# Designing a nanobody against desulfoferrodoxin

The target is desulfoferrodoxin from Sporomusaceae, possibly a single domain of the protein.

Target sequence: MNFYQCEDCGNIAGLITDNGGKLTCCDKQMAKLEANVMEGSKEKHIPVAVKEDDMLKVSVGASPHKMLPEHYTYWVAVTTEDRDEFVYLKPGMVPEATFPYLGKGTVYAYCNVHGLWKSEI

Starting nanobody: QVQLVESGGGLVRPGGSLRLSCAASGSVSSDYIMGWYRQAPGKQRELVARIITESDIEYADSVKGRFTISRDNAKNAVYLQMNSLKPEDTAVYYCNARRKSNTVGFYWGQGTQVTVSS

The site combines target strands (Q5, C6, G10, Y74, Y110, H114, G115) with loops (E7–C9, A31–L33, M38–G40, K66, E70, H71, N112, V113). Numbering runs sequentially along each chain, without an antibody scheme.

Every structure here, and every gain, loss or neutral effect, is a computational estimate rather than a measurement. Each mutant is built from and compared with the incumbent, the best design so far. Mutations are always in the binder.

## 1. V104H

Problem: What does V104H do in CDR3?

Solution: It is predicted to be severely damaging. Valine rests against target Q5, E7 and A31; histidine keeps A31 and reaches L33 but leaves the other two. The larger, polar ring probably fits this spot poorly.

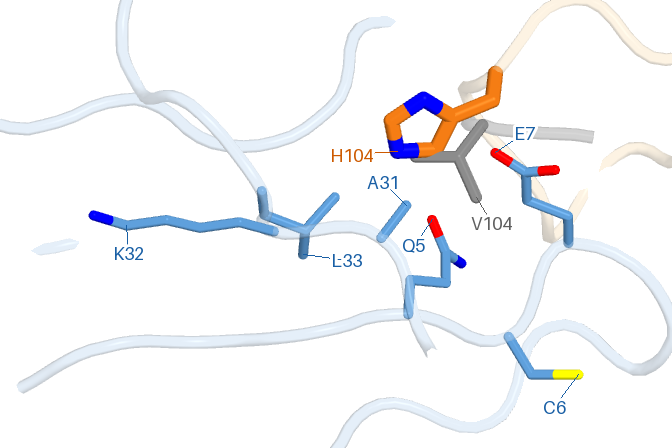
V104H near target Q5, E7, A31 and L33, with the old side chain gray, the new one orange and target residues blue. Only one of the repeated predictions is pictured each time, with dashes for its possible hydrogen bonds; a bond that most other predictions lack is treated as absent in the text.

## 2. D56N

Problem: How does D56N fare in CDR2?

Solution: The prediction is that it is damaging. Aspartate forms a salt bridge with target K66 and a hydrogen bond to H71. Asparagine hydrogen-bonds to both but is neutral, suggesting that the charge itself matters.

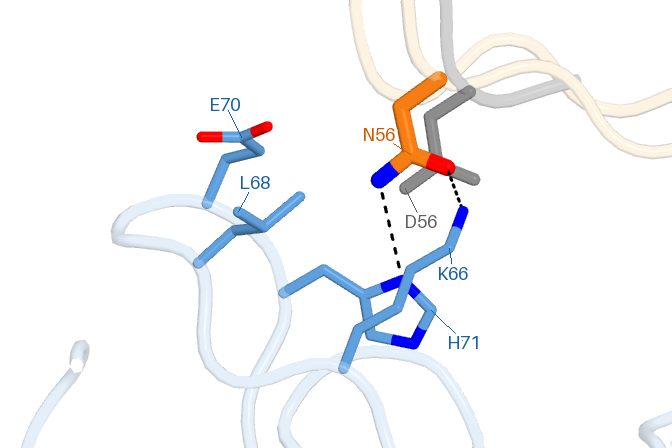
D56N beside target K66, E70 and H71.

## 3. T53A/R98P/S101K

Problem: What follows from T53A in CDR2 with R98P/S101K in CDR3?

Solution: Together they are predicted to be severely damaging, and no reliable binding pose emerges. In the incumbent, T53 touches target E70, R98 hydrogen-bonds to the V113 backbone, and S101 meets Q5, Y74 and N112. Proline could distort the loop and lysine could crowd it, but their effects cannot be separated.

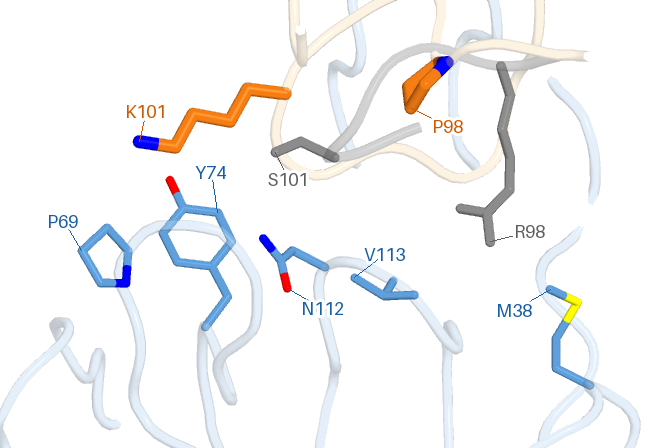
S101K and R98P with target M38, Y74, N112 and V113.

## 4. T103V

Problem: What is the effect of T103V in CDR3?

Solution: This mutation is predicted to be tolerated, leaving the incumbent in place. Similarly shaped valine keeps the backbone hydrogen bond to target Q5 and the contact with G115, while losing the side-chain bond to Q5 and packing on Y110. The hydroxyl appears dispensable.

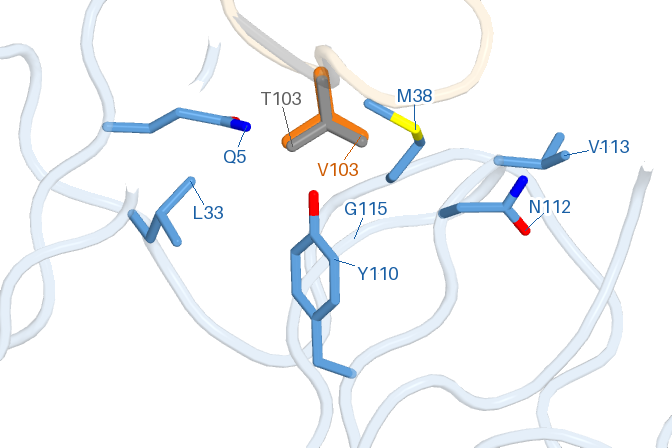
T103V among target Q5, Y110 and G115.

## 5. R50N/N102H/T103Y

Problem: How does R50N in CDR2 combine with N102H/T103Y in CDR3?

Solution: The combination is predicted to be damaging. Tyrosine reaches widely, including target I12, L33 and Y110–G115. However, N50 loses arginine's salt bridge and hydrogen bond with target E39, and H102 trades hydrogen bonds to the C6 and E7 backbone for packing on C9 and G10. Binder I33, K100 and S101 also lose packing, and the added contacts apparently fail to compensate.

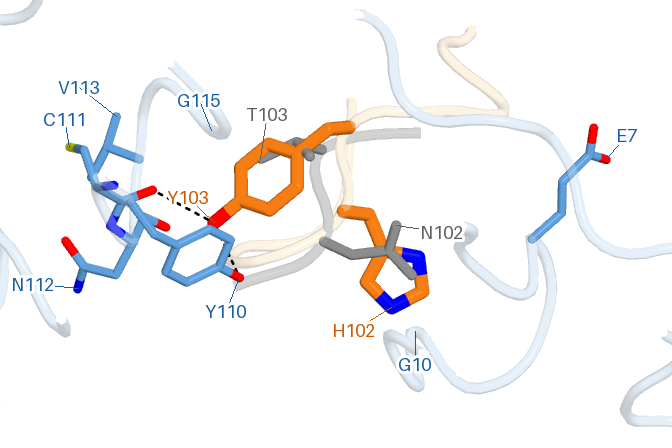
T103Y and N102H with target E7, G10, Y110 and N112.

## 6. I52V/K100S

Problem: What happens with I52V in CDR2 and K100S in CDR3?

Solution: The pair is predicted to be advantageous and becomes the incumbent. Valine still packs against target V113. Serine gives up lysine's salt bridge with target E70 and hydrogen-bonds to N112, while binder R50 and S101 gain bonds to target H114 and Y110, respectively. Smaller side chains may let the loops settle better, though neither mutation is tested alone.

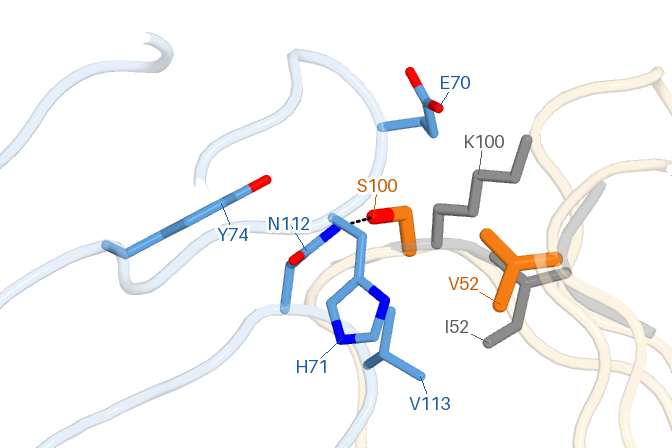
I52V and K100S near target E70, N112 and V113.

## 7. D56L

Problem: What does D56L do in CDR2?

Solution: Leucine is predicted to be severely damaging. It still touches target H71 but can form neither the hydrogen bond to it nor the salt bridge with K66. Binder R50 also loses its bond to target H114. Hydrophobic contact seems a poor substitute for these polar interactions.

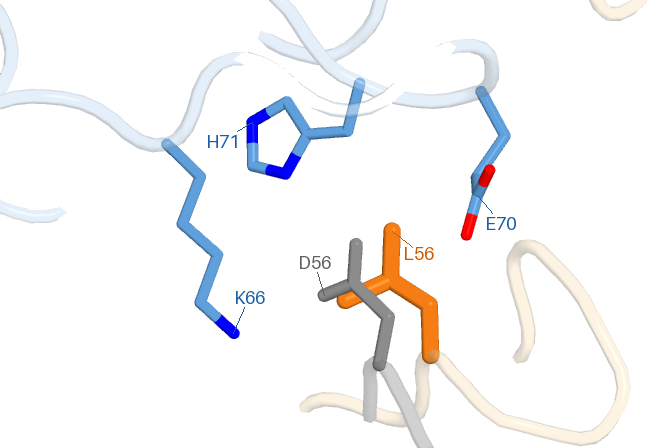
D56L beside target K66, E70 and H71.

## 8. D56N/N102P

Problem: How does D56N in CDR2 fare alongside N102P in CDR3?

Solution: The predicted effect is severely damaging, with no dependable pose. D56N removes the charge facing target K66, while proline lacks the amide through which N102 bonds to the target's C6 and E7 backbone. D56N is unfavorable alone in mutant 2, so proline's share is uncertain.

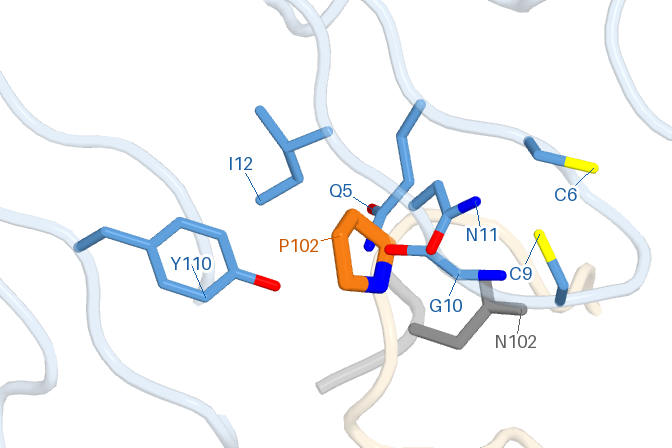
N102P laid onto the earlier design's pose, near target Q5, C6, C9 and G10.

## 9. R98Y

Problem: What comes of R98Y in CDR3?

Solution: Tyrosine is predicted to be advantageous and is carried forward. It preserves the hydrogen bond to the target's V113 backbone and adds packing against M38, whose flexible, nonpolar side chain suits an aromatic ring. This plausibly outweighs losses elsewhere: binder R50's salt bridge with target E39 and T103's side-chain bond to Q5.

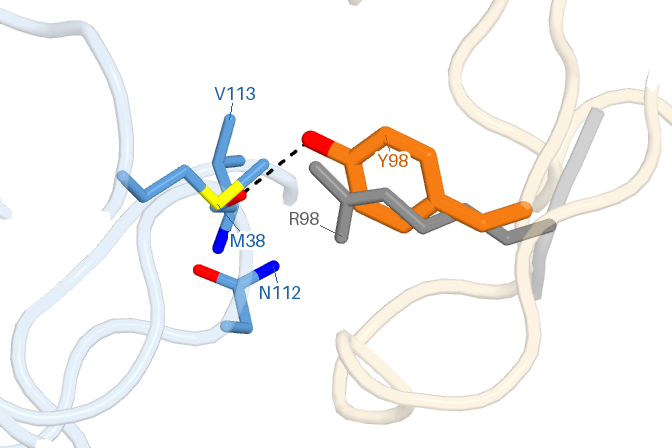
R98Y with target M38, N112 and V113.

## 10. I33H/F106Y

Problem: What results from I33H in CDR1 with F106Y in CDR3?

Solution: These mutations are predicted to be damaging. Position 33 still touches target V113, and position 106 still touches M38, so the contacts do not explain the decline. One possibility is that added polarity suits these nonpolar partners less well.

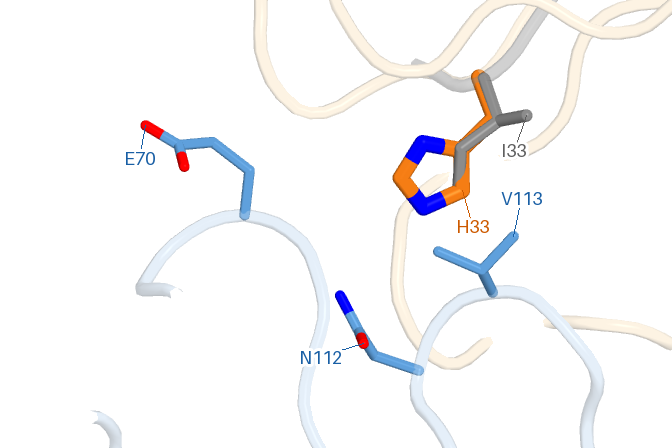
I33H near target E70, N112 and V113.

## 11. V28I/M34L/T103V

Problem: How do V28I/M34L in CDR1 and T103V in CDR3 fare together?

Solution: The trio is predicted to be advantageous and forms the new incumbent. Positions 28 and 34 make no persistent target contact before or after. Valine, like the incumbent's threonine, bonds through its backbone to target Q5 and packs on M38 and G115; binder S101 loses its backbone bond to target Y110. The contacts leave the gain unexplained. T103V alone is neutral in an earlier background, so effects within the nanobody may contribute.

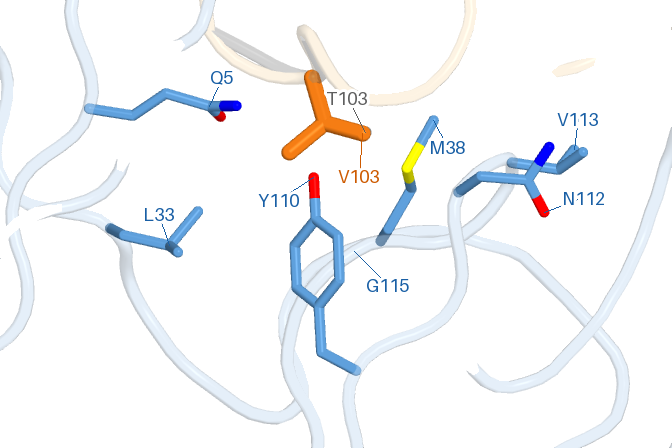
T103V among target Q5, M38, Y110 and G115.

## 12. S55W/D56M

Problem: What does S55W/D56M do to CDR2?

Solution: It is predicted to be severely damaging. S55 only grazes target K66, whereas D56 engages both K66 and H71; neither replacement holds a lasting contact. Binder V52 and T53 also leave target E70. Losing aspartate again looks costly, although tryptophan's bulk may contribute.

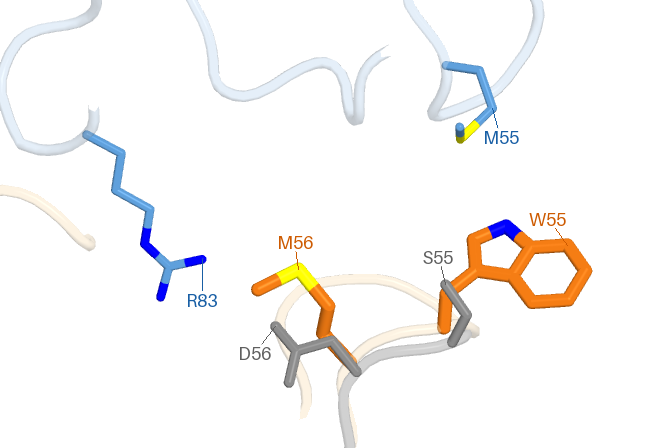
D56M and S55W, with the old binder laid onto the new pose and target M55 and R83 drawn.

## 13. V52I/Y98R/F106Q

Problem: What is the effect of V52I in CDR2 with Y98R/F106Q in CDR3?

Solution: The set is predicted to be damaging. Isoleucine keeps target V113 but loses E70. Arginine retains the bond to the V113 backbone, yet neither it nor glutamine packs on target M38 as the two aromatic rings do. Binder R50 regains its salt bridge with target E39 but loses H114. Uncovering M38 is a plausible cause, consistent with mutant 9.

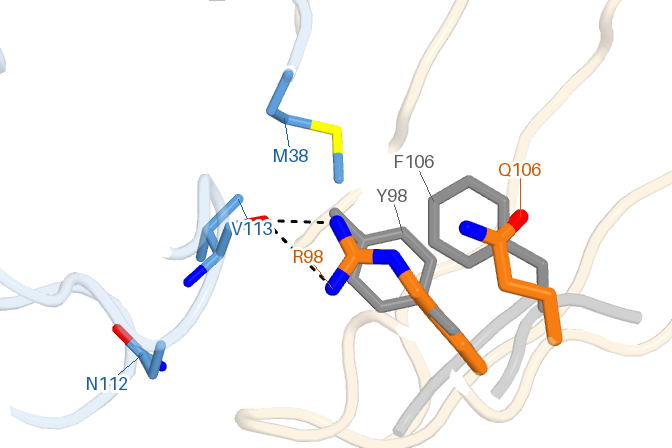
Y98R and F106Q near target M38, N112 and V113.

## 14. E58K/Y98V

Problem: What follows from E58K in CDR2 and Y98V in CDR3?

Solution: The pair is predicted to be severely damaging, yielding no trustworthy pose. Lysine reverses the charge of a glutamate that hydrogen-bonds to and packs against target H114. Valine is probably too short to replace tyrosine against target M38 and V113. Either could be responsible.

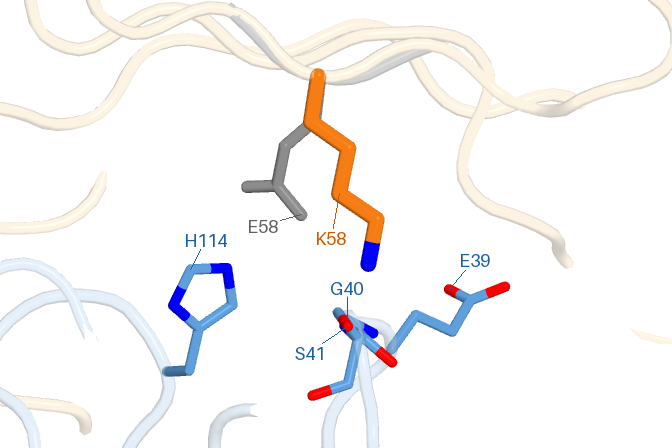
E58K laid onto the earlier design's pose, near target E39, G40 and H114.

## 15. V52A/S100L/S101Y

Problem: How does V52A in CDR2 combine with S100L/S101Y in CDR3?

Solution: Together they are predicted to be severely damaging. Alanine loses target E70 and V113, and leucine replaces the hydrogen bond to N112 with packing. Tyrosine keeps serine's partners and adds target Y72, but binder L47, T53 and D56 each lose an interaction. Extra bulk in CDR3 apparently cannot offset a looser fit around CDR2, and may worsen it.

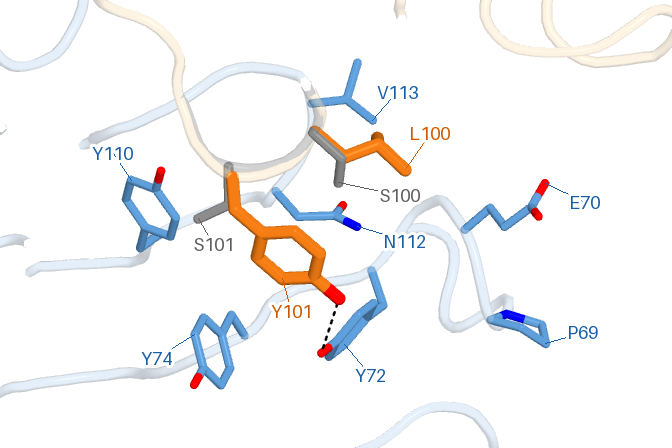
S101Y and S100L with target Y72, Y74, Y110 and N112.

## 16. S55Y/V104E

Problem: What happens with S55Y in CDR2 and V104E in CDR3?

Solution: The prediction is severely damaging, and the pose is uncertain. Tyrosine adds bulk near target K66. Glutamate replaces a valine that packs on target Q5, E7 and A31, and could be repelled by E7 and D8. Neither mutation is isolated.

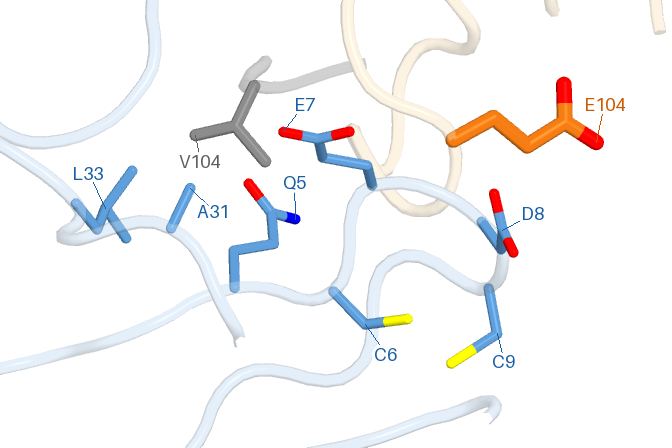
V104E laid onto the earlier design's pose, near target Q5, E7, D8 and A31.

## What this target wants

The best design is mutant 11, carrying V28I/M34L/I52V/R98Y/K100S/T103V. It is predicted to be far better than the start, with a confidently modelled interface.

Final nanobody: QVQLVESGGGLVRPGGSLRLSCAASGSISSDYILGWYRQAPGKQRELVARIVTESDIEYADSVKGRFTISRDNAKNAVYLQMNSLKPEDTAVYYCNAYRSSNVVGFYWGQGTQVTVSS

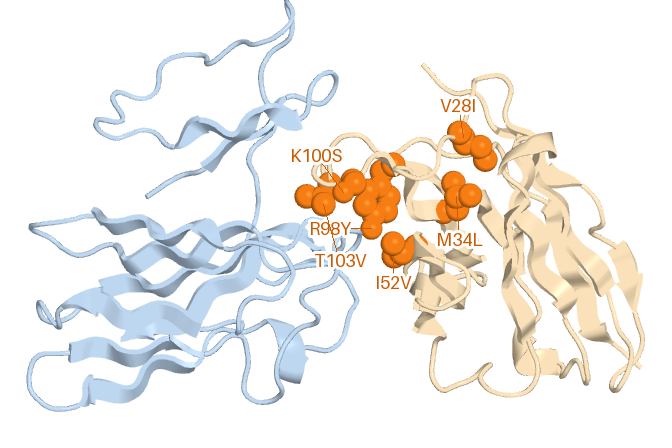
The final complex, with the target pale blue, the binder pale orange and side chains that differ from the start as orange spheres.

In CDR2, the predictions most clearly favor aspartate at 56, facing target K66 and H71. They also support keeping binder R50 and E58 against target H114, with R50 and framework L47 meeting target E39, though none is tested alone.

Around the target's nonpolar residues, they favor aromatic rings on M38, from binder Y98 and probably F106, and aliphatic side chains on V113, from binder I33 and V52.

Along CDR3, the favored pattern is compact: S100 and S101 bonding to target N112, N102 bonding to the C6 and E7 backbone, valine or threonine at 103 with its backbone bonded to Q5, and valine at 104.

The predictions argue against removing the charge at 56 or putting histidine at 104. From combined mutants, they more tentatively discourage CDR3 prolines, bulky residues at 55 or 100–103, lysine at 58 and glutamate at 104. Extra contacts at one position are no assurance of a better design when established ones are lost.